Q: A glutamine on a helix of the target, an anti-anti-sigma factor from Nonomuraea solani, meets several residues of this nanobody at once.

The target: MYGRHPPLTDVTLVPHPLGLKVTGEIDYANRHVLAGALDQALQTGKQDLRLDLSGLTFIDVAGMRVIVAGAGRLPQGRRLILAPVSPQARRLLTLTGWRHASGLHMP

The starting binder: QVQLVESGGGLVQAGGSLRLSCAASGFTFNPLIIAWYRQAPGKEREWVAAIFVLIGDIKYADSVKGRFTISRDNAKNTVYLQMNSLKPEDTAVYYCYVSGRRSYWGQGTQVTVSA

A model of the two together, with the target as the first chain:
């Protein structure tokens, strides 16, 4: 309880293969940082983007919508690859039906 | 190797202003995201403002729009947060955050706004 960690939300660039790593929690307080990071990644190169969600401990529906909308905005021939996903993120994608959203790939 | 040092915090009356600084040092400082976060007592840390360096976009949390301005001085490797029209609700520890291939957090600077 005491000794809580500093802010858990972190978004970093992964260069090979190109992607982002997200750790911590995504909610109202920080989803704009995720959205901006995705916007920047869309402007980098022509390859598929990888989003590593293995360290994501929580994401709400609005946060997942940011990711799904980002995938839908990728140029033709590019995918947003969610690999790995946390169990919570996988459950949410299944419940919303977004597992198969345009531009999104879950290996 | 990259270090972030915040300064400029303190005690201020409601309606007042403070300017926070975040000095970055290190040989390979090439950020993609520059942000300020804050954490009030008993609350989770929340995003306040960000610069998305590659696209040149600046975003603010709704609670600070029109009152806070994030900026940077590339020659000094310094990021600023100008805080105007301060409210007691702005009382928090303010943290500088920089991200690229790695991420870095400053140690924080206390801002206290009295009624």
């Amino acid at each position: 309880m005491y000794g809580r960690h500093p802010p858990l939300t972190d978004v970093t660039l992964v260069p090979h293969p190109l992607g982002l790593k997200v750790t911590g929690e995504i909610d109202y307080a920080n989803r704009h940082v995720l959205a901006g990071a995705l916007d920047q990644a869309l402007q980098t190169g022509k390859q598929d983007l990888r989003l590593d969600l293995s360290g994501l401990t929580f994401i709400d529906v609005a946060g997942m919508r940011v990711i799904v909308a980002g995938a839908g905005r990728l140029p033709q021939g590019r995918r947003l690859i969610l690999a790995p996903v946390s169990p919570q993120a996988r459950r949410l994608l299944t419940l919303t039906g977004w597992r198969h959203a345009s531009g999104l790939h879950m290996p | 190797q990259v270090q972030l040092v915040e300064s400029g915090g303190g005690l201020v009356q409601a309606g007042g202003s403070l300017r926070l600084s975040c000095a970055a040092s290190g040989f390979t400082f090439n950020p993609l995201i520059i942000a300020w976060y804050r954490q009030a007592p008993g609350k989770e840390r929340e995003w306040v403002a960000a610069i998305f360096v590659l696209i040149g976009d600046i975003k603010y949390a709704d609670s600070v729009k029109g009152r806070f301005t994030i900026s940077r001085d590339n020659a000094k490797n310094t990021v600023y947060l100008q805080m105007n029209s301060l409210k007691p609700e702005d009382t928090a520890v303010y943290y500088c955050y920089v991200s690229g291939r790695r991420s870095y957090w400053g140690q924080g600077t206390q801002v206290t706004v009295s009624a």

How do they fit together?

A: That glutamine, Q40, hydrogen-bonds to the backbone of the binder's L32, V53 and L54, numbered sequentially along the chain. CDR2 covers the helix, while CDR3 follows the target's strand from D10 to L13. Every structure here is computed, and every effect on binding is a judgment from how a model rates the interface, never a measurement.

Q: The first step makes the CDR3 substitutions R101→N and S103→F. R101 rests against the target's P15, and S103 hydrogen-bonds to its D10. Is predicted binding weaker or stronger?

A: Far weaker, with no reliable placement of the binder. Phenylalanine cannot donate serine's hydrogen bond, a plausible cost, though either substitution could be responsible.

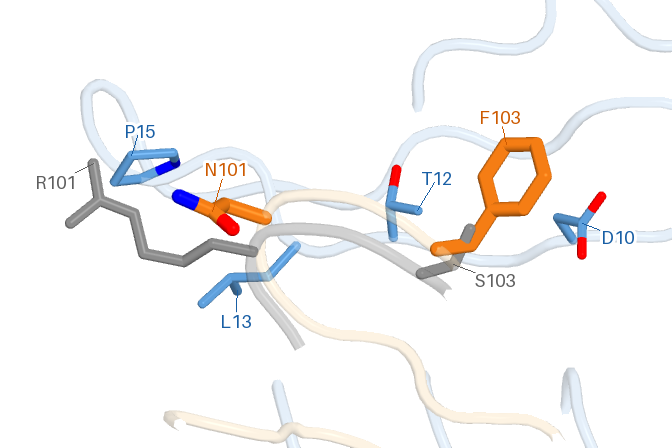
S103→F and R101→N near the target's D10, T12, L13 and P15, with old side chains gray, new ones orange and target residues blue. Each close-up shows one of several predicted models, with close polar atoms joined by dashes; the text follows the consensus of the predictions, so the two can differ.

Q: Next come D57→T, R101→T and R102→K. D57 has no lasting contact, R101 meets the target's P15, and R102 grazes its T12. Might this variant be expected to bind more poorly?

A: No; it should bind better, and it becomes the incumbent, the design to beat. The new residues touch the target lightly at most. The binder's R45 and W105 shift from the target's P6 and P7 to L8, and binder I55 gains target D39. The fit may resettle, but no single substitution can be credited.

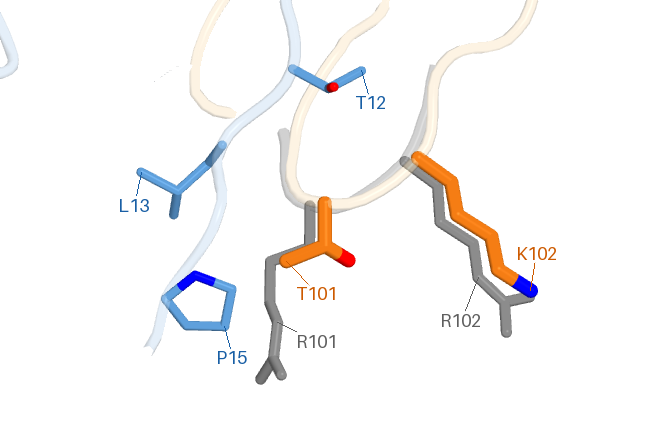
R101→T and R102→K beside the target's T12, L13 and P15.

Q: F52 lies against the target's G36 and A37, and K59 brushes G36. Are F52→S and K59→Q predicted to strengthen or weaken binding?

A: To weaken it greatly, leaving no trustworthy arrangement. Glycine and alanine make a flat patch of helix that a ring can cover, and serine is probably too small.

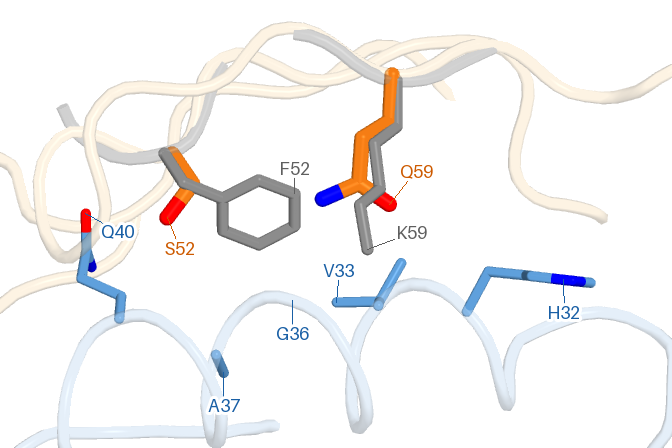
F52→S and K59→Q overlaid on the earlier design's pose, by the target's V33, G36 and A37.

Q: L54 contacts the target's Q40 and T44, and G100 pairs backbone to backbone with its L13. Hypothetically, would L54→T with G100→S make binding worse or better?

A: Worse, by prediction. Those contacts all survive, and T54 even adds a hydrogen bond to Q40, so the contacts don't explain the decline.

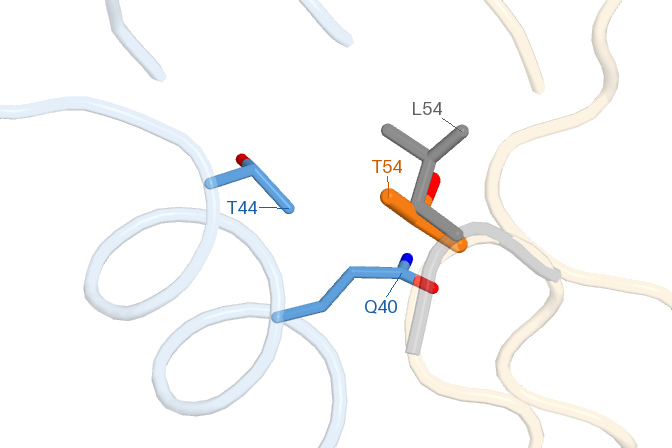
L54→T beside the target's Q40 and T44.

Q: Now F52→L and Y97→E. F52 covers the target's G36 and A37; Y97 hydrogen-bonds to its D10 and the backbone of V11. Is the variant expected to bind less or more avidly than the incumbent?

A: Much less avidly, and its position is uncertain. Leucine lacks the flat ring, and glutamate would put a negative charge near D10. Either could hurt.

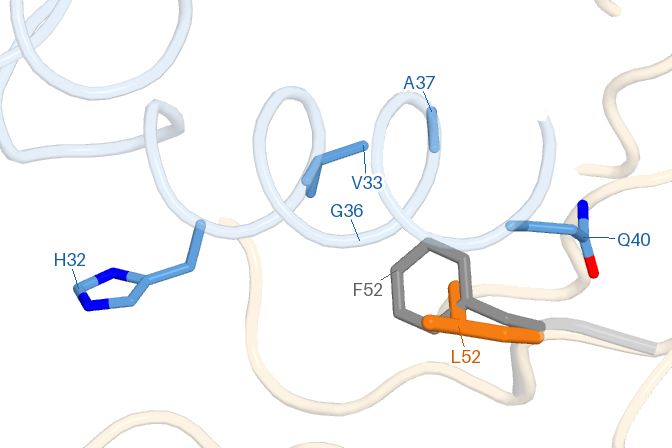
F52→L overlaid on the earlier design's pose, near the target's V33, G36 and A37.

Q: L54 meets the target's Q40 and T44, S99 hydrogen-bonds to its V11 backbone, and S103 to D10. Weaker or stronger in the model: the binder with L54→F, S99→A and S103→G?

A: Much weaker, without a dependable docking. Two hydroxyls that hold the strand vanish together, which may matter, although the bulkier F54 could contribute.

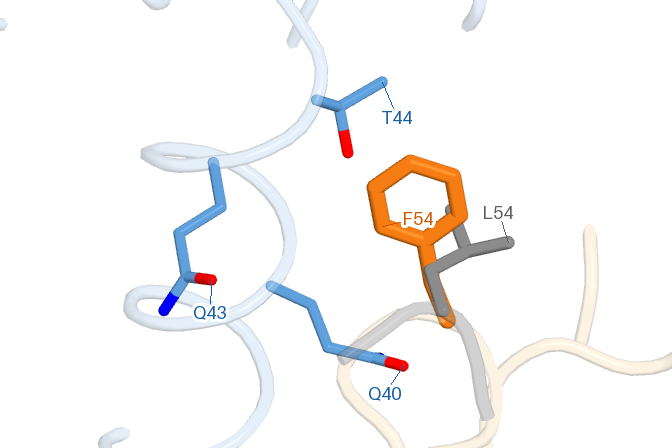
L54→F with the target's Q40, Q43 and T44.

Q: I55 leans on the target's D39, Q40 and Q43, and G100 pairs with its L13. Might I55→D with G100→E be expected to bind more poorly?

A: Yes, far poorer binding is expected. E100 keeps the pairing, but D55 retains only Q40, and the binder's W47 and Y97 lose hydrogen bonds to the target's A29 and V11. Aspartate plausibly sacrifices hydrophobic contact and repels D39.

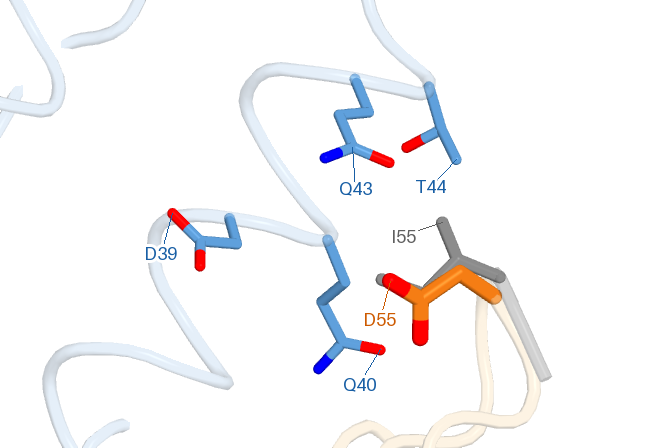
I55→D near the target's D39, Q40 and Q43.

Q: L32 touches the target's L13 and bonds to Q40; G100 also holds L13. Are L32→I and G100→Y predicted to strengthen or weaken binding?

A: To weaken it severely; no convincing complex emerges. Tyrosine may be too bulky where the backbones pair, but this step cannot separate the two substitutions.

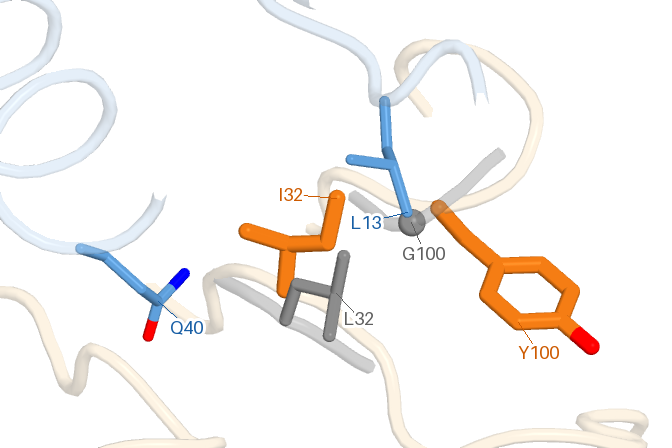
L32→I and G100→Y overlaid on the earlier design's pose, with the target's L13 and Q40.

Q: V53 and G100 make backbone hydrogen bonds to the target's Q40 and L13, respectively. Hypothetically, would V53→P with G100→S make binding worse or better?

A: Better, as computed, and this becomes the incumbent. P53 only skims Q40 and S100 keeps the pairing, while binder L32 gains the target's V11, T12 and L20. Proline may shape CDR2 so that neighboring CDR1 seats more deeply. G100→S also appears in the earlier losing pair, so its partner substitution seems to matter.

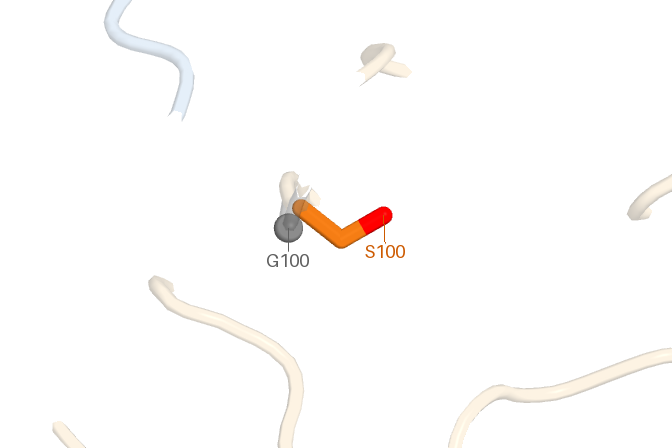
G100→S, with no target residue near enough to draw.

Q: F52 now spans the target's V33, G36 and A37, and Y97 still bonds to its D10 and V11. With F52→R and Y97→F, is predicted binding less or more avid?

A: Far less avid, with no settled orientation. Arginine would bring charge onto a nonpolar patch, and phenylalanine lacks tyrosine's hydrogen-bonding hydroxyl. Both are plausible causes.

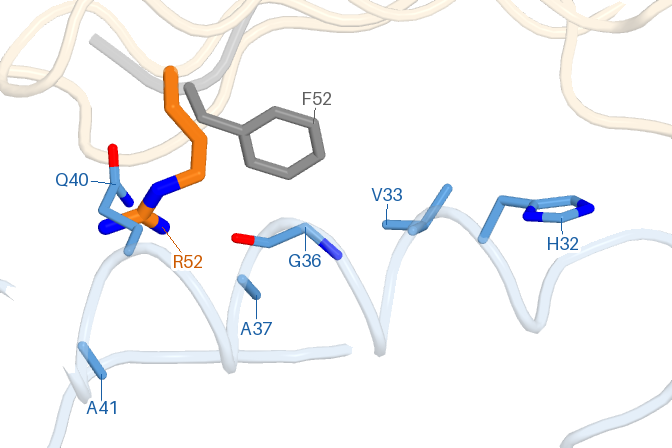
F52→R overlaid on the earlier design's pose, by the target's V33, G36 and A37.

Q: F52 covers that same patch, and P53 just reaches the target's Q40. Weaker or stronger, by prediction: F52→L with P53→L?

A: Far weaker, and the binder cannot be placed with confidence. Y97 is intact this time, which strengthens suspicion that leucine cannot replace the ring, though losing proline confounds it.

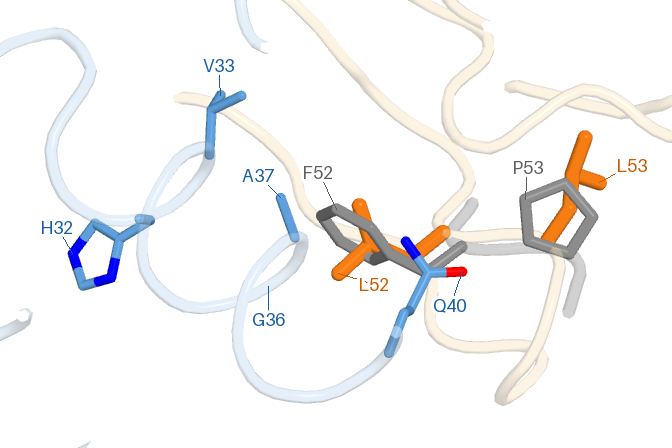
F52→L and P53→L near the target's V33, G36, A37 and Q40.

Q: L32 nestles among the target's V11, T12, L13 and L20, F52 covers its helix, and Y97 holds its D10 and V11. Might L32→W, F52→S and Y97→G be expected to bind more poorly?

A: Yes, much poorer binding is expected, with no credible binding geometry. Two aromatic contacts disappear, and tryptophan may overfill leucine's niche.

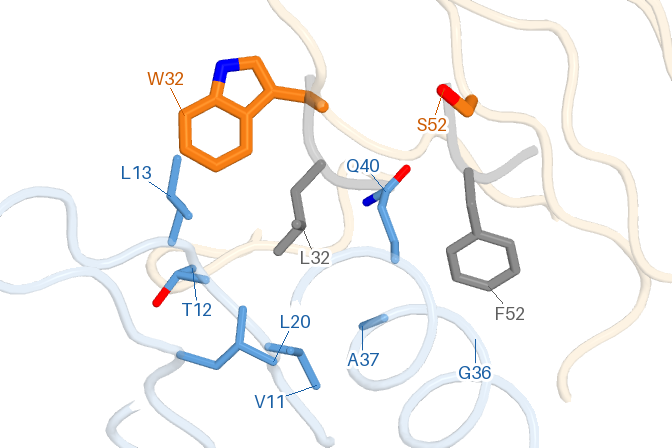
L32→W and F52→S overlaid on the earlier design's pose, among the target's V11, L13, L20, G36 and A37.

Q: P53 and L54 adjoin the target's Q40, and Y97 bonds to its D10 and V11. Are P53→R, L54→M and Y97→R predicted to strengthen or weaken binding?

A: To weaken it greatly. R97 forms a salt bridge with D10 and bonds to the target's T9 backbone, and R53 and M54 both bond to Q40. Yet binder L32 loses V11, T12 and L20, suggesting that the new polar contacts cannot repay lost packing.

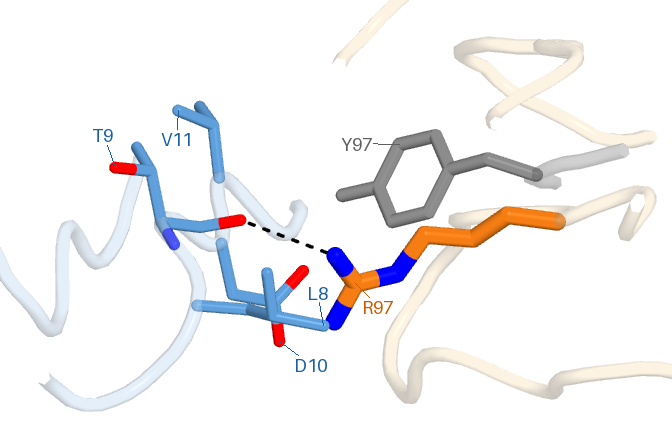
Y97→R beside the target's T9, D10 and V11.

Q: Neither F29 nor I58 keeps a consistent contact with the target. Hypothetically, would F29→S with I58→T make binding worse or better?

A: Better, in the prediction, giving a new incumbent. Both positions stay clear of the target, so the effect is presumably indirect. The binder's W47, F52 and K59 gain the target's N30, Q40 and H32, respectively. Binder E44 is no longer close to the like-charged target D27, though Y97 loses its bond to V11.

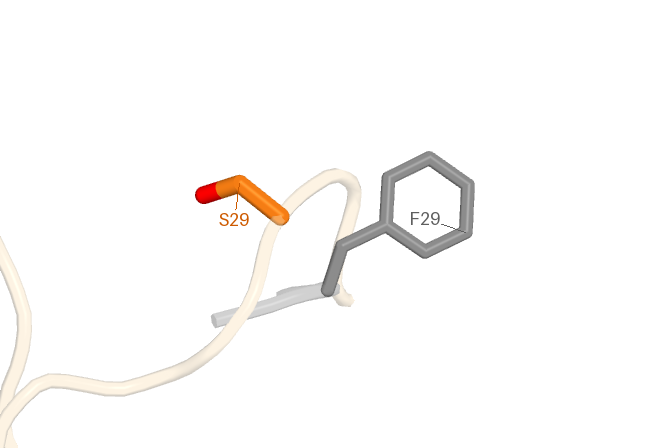
F29→S, with no target residue close enough to show.

Q: L32 fills its niche by the target's V11 and L20, and T101 grazes its T12, L13 and P15. With L32→I and T101→R, is computed binding less or more avid?

A: About equally avid, so the incumbent stays. I32 keeps T12, L13 and the Q40 bond but loses V11 and L20; R101 rests on P15, and binder W47 loses target N30. Isoleucine seems tolerable here, which points toward G100→Y in the earlier pair.

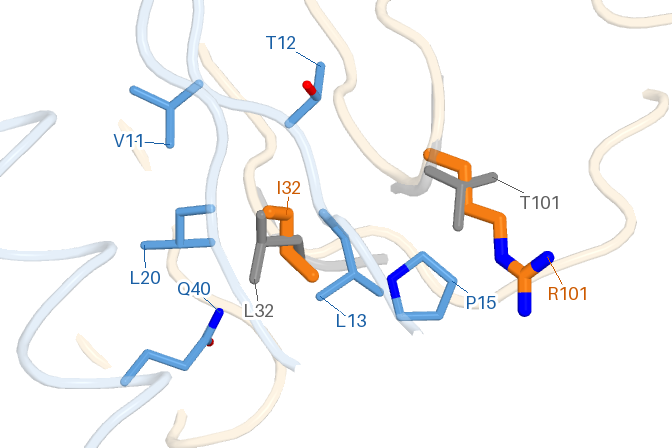
L32→I and T101→R with the target's V11, L13, P15 and L20.

Q: P53 skims the target's Q40, L54 bonds to it, and Y97 bonds to its D10. Weaker or stronger in the model: P53→A, L54→Y and Y97→I?

A: Far weaker. A53 and Y54 both bond to Q40 through their backbones, but I97 has no lasting contact. Binder L32 loses the target's V11 and L20, and I55 loses D39. Removing proline again coincides with poorer L32 packing, though the lost hydroxyl may matter too.

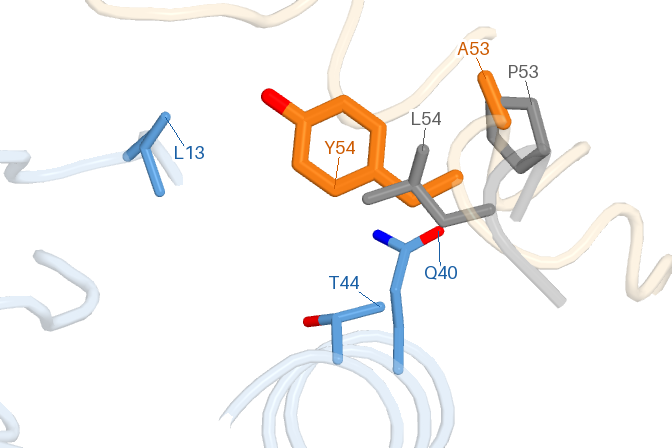
L54→Y and P53→A near the target's L13, Q40 and T44.

Q: Which design comes out best?

A: The one carrying F29→S, V53→P, D57→T, I58→T, G100→S, R101→T and R102→K. It is predicted to bind far better than the start, with a confidently modelled interface.

Its sequence: QVQLVESGGGLVQAGGSLRLSCAASGFTSNPLIIAWYRQAPGKEREWVAAIFPLIGTTKYADSVKGRFTISRDNAKNTVYLQMNSLKPEDTAVYYCYVSSTKSYWGQGTQVTVSA

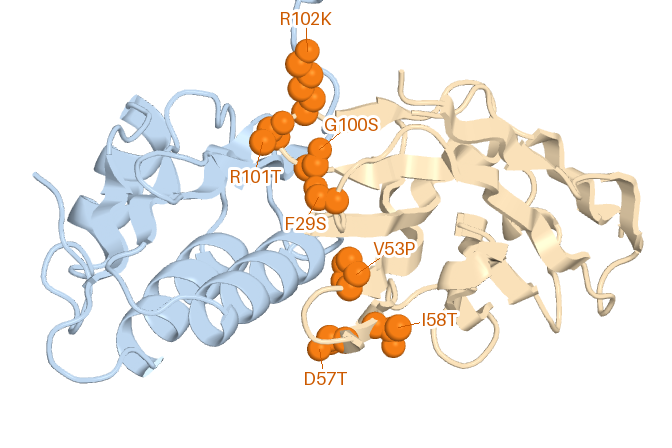
The final complex, with the target pale blue, the binder pale orange and side chains that differ from the start as orange spheres.

Q: What does this target want from a binder?

A: Along the target's helix, the predictions favor aromatic W47 over H32 and V33, F52 over G36 and A37, and aliphatic L54 and I55 around Q40, alongside P53. They favor a medium-sized hydrophobic residue at binder position 32, reaching the strand while its backbone holds Q40. Along that strand, they favor hydroxyls at binder positions 97, 99 and 103 for D10 and V11, and a small residue at 100 pairing with L13.

They disfavor replacing F52 or Y97, putting acids near the target's D10 or D39, and adding bulk at binder position 100. Because substitutions always come in groups, each preference remains an inference.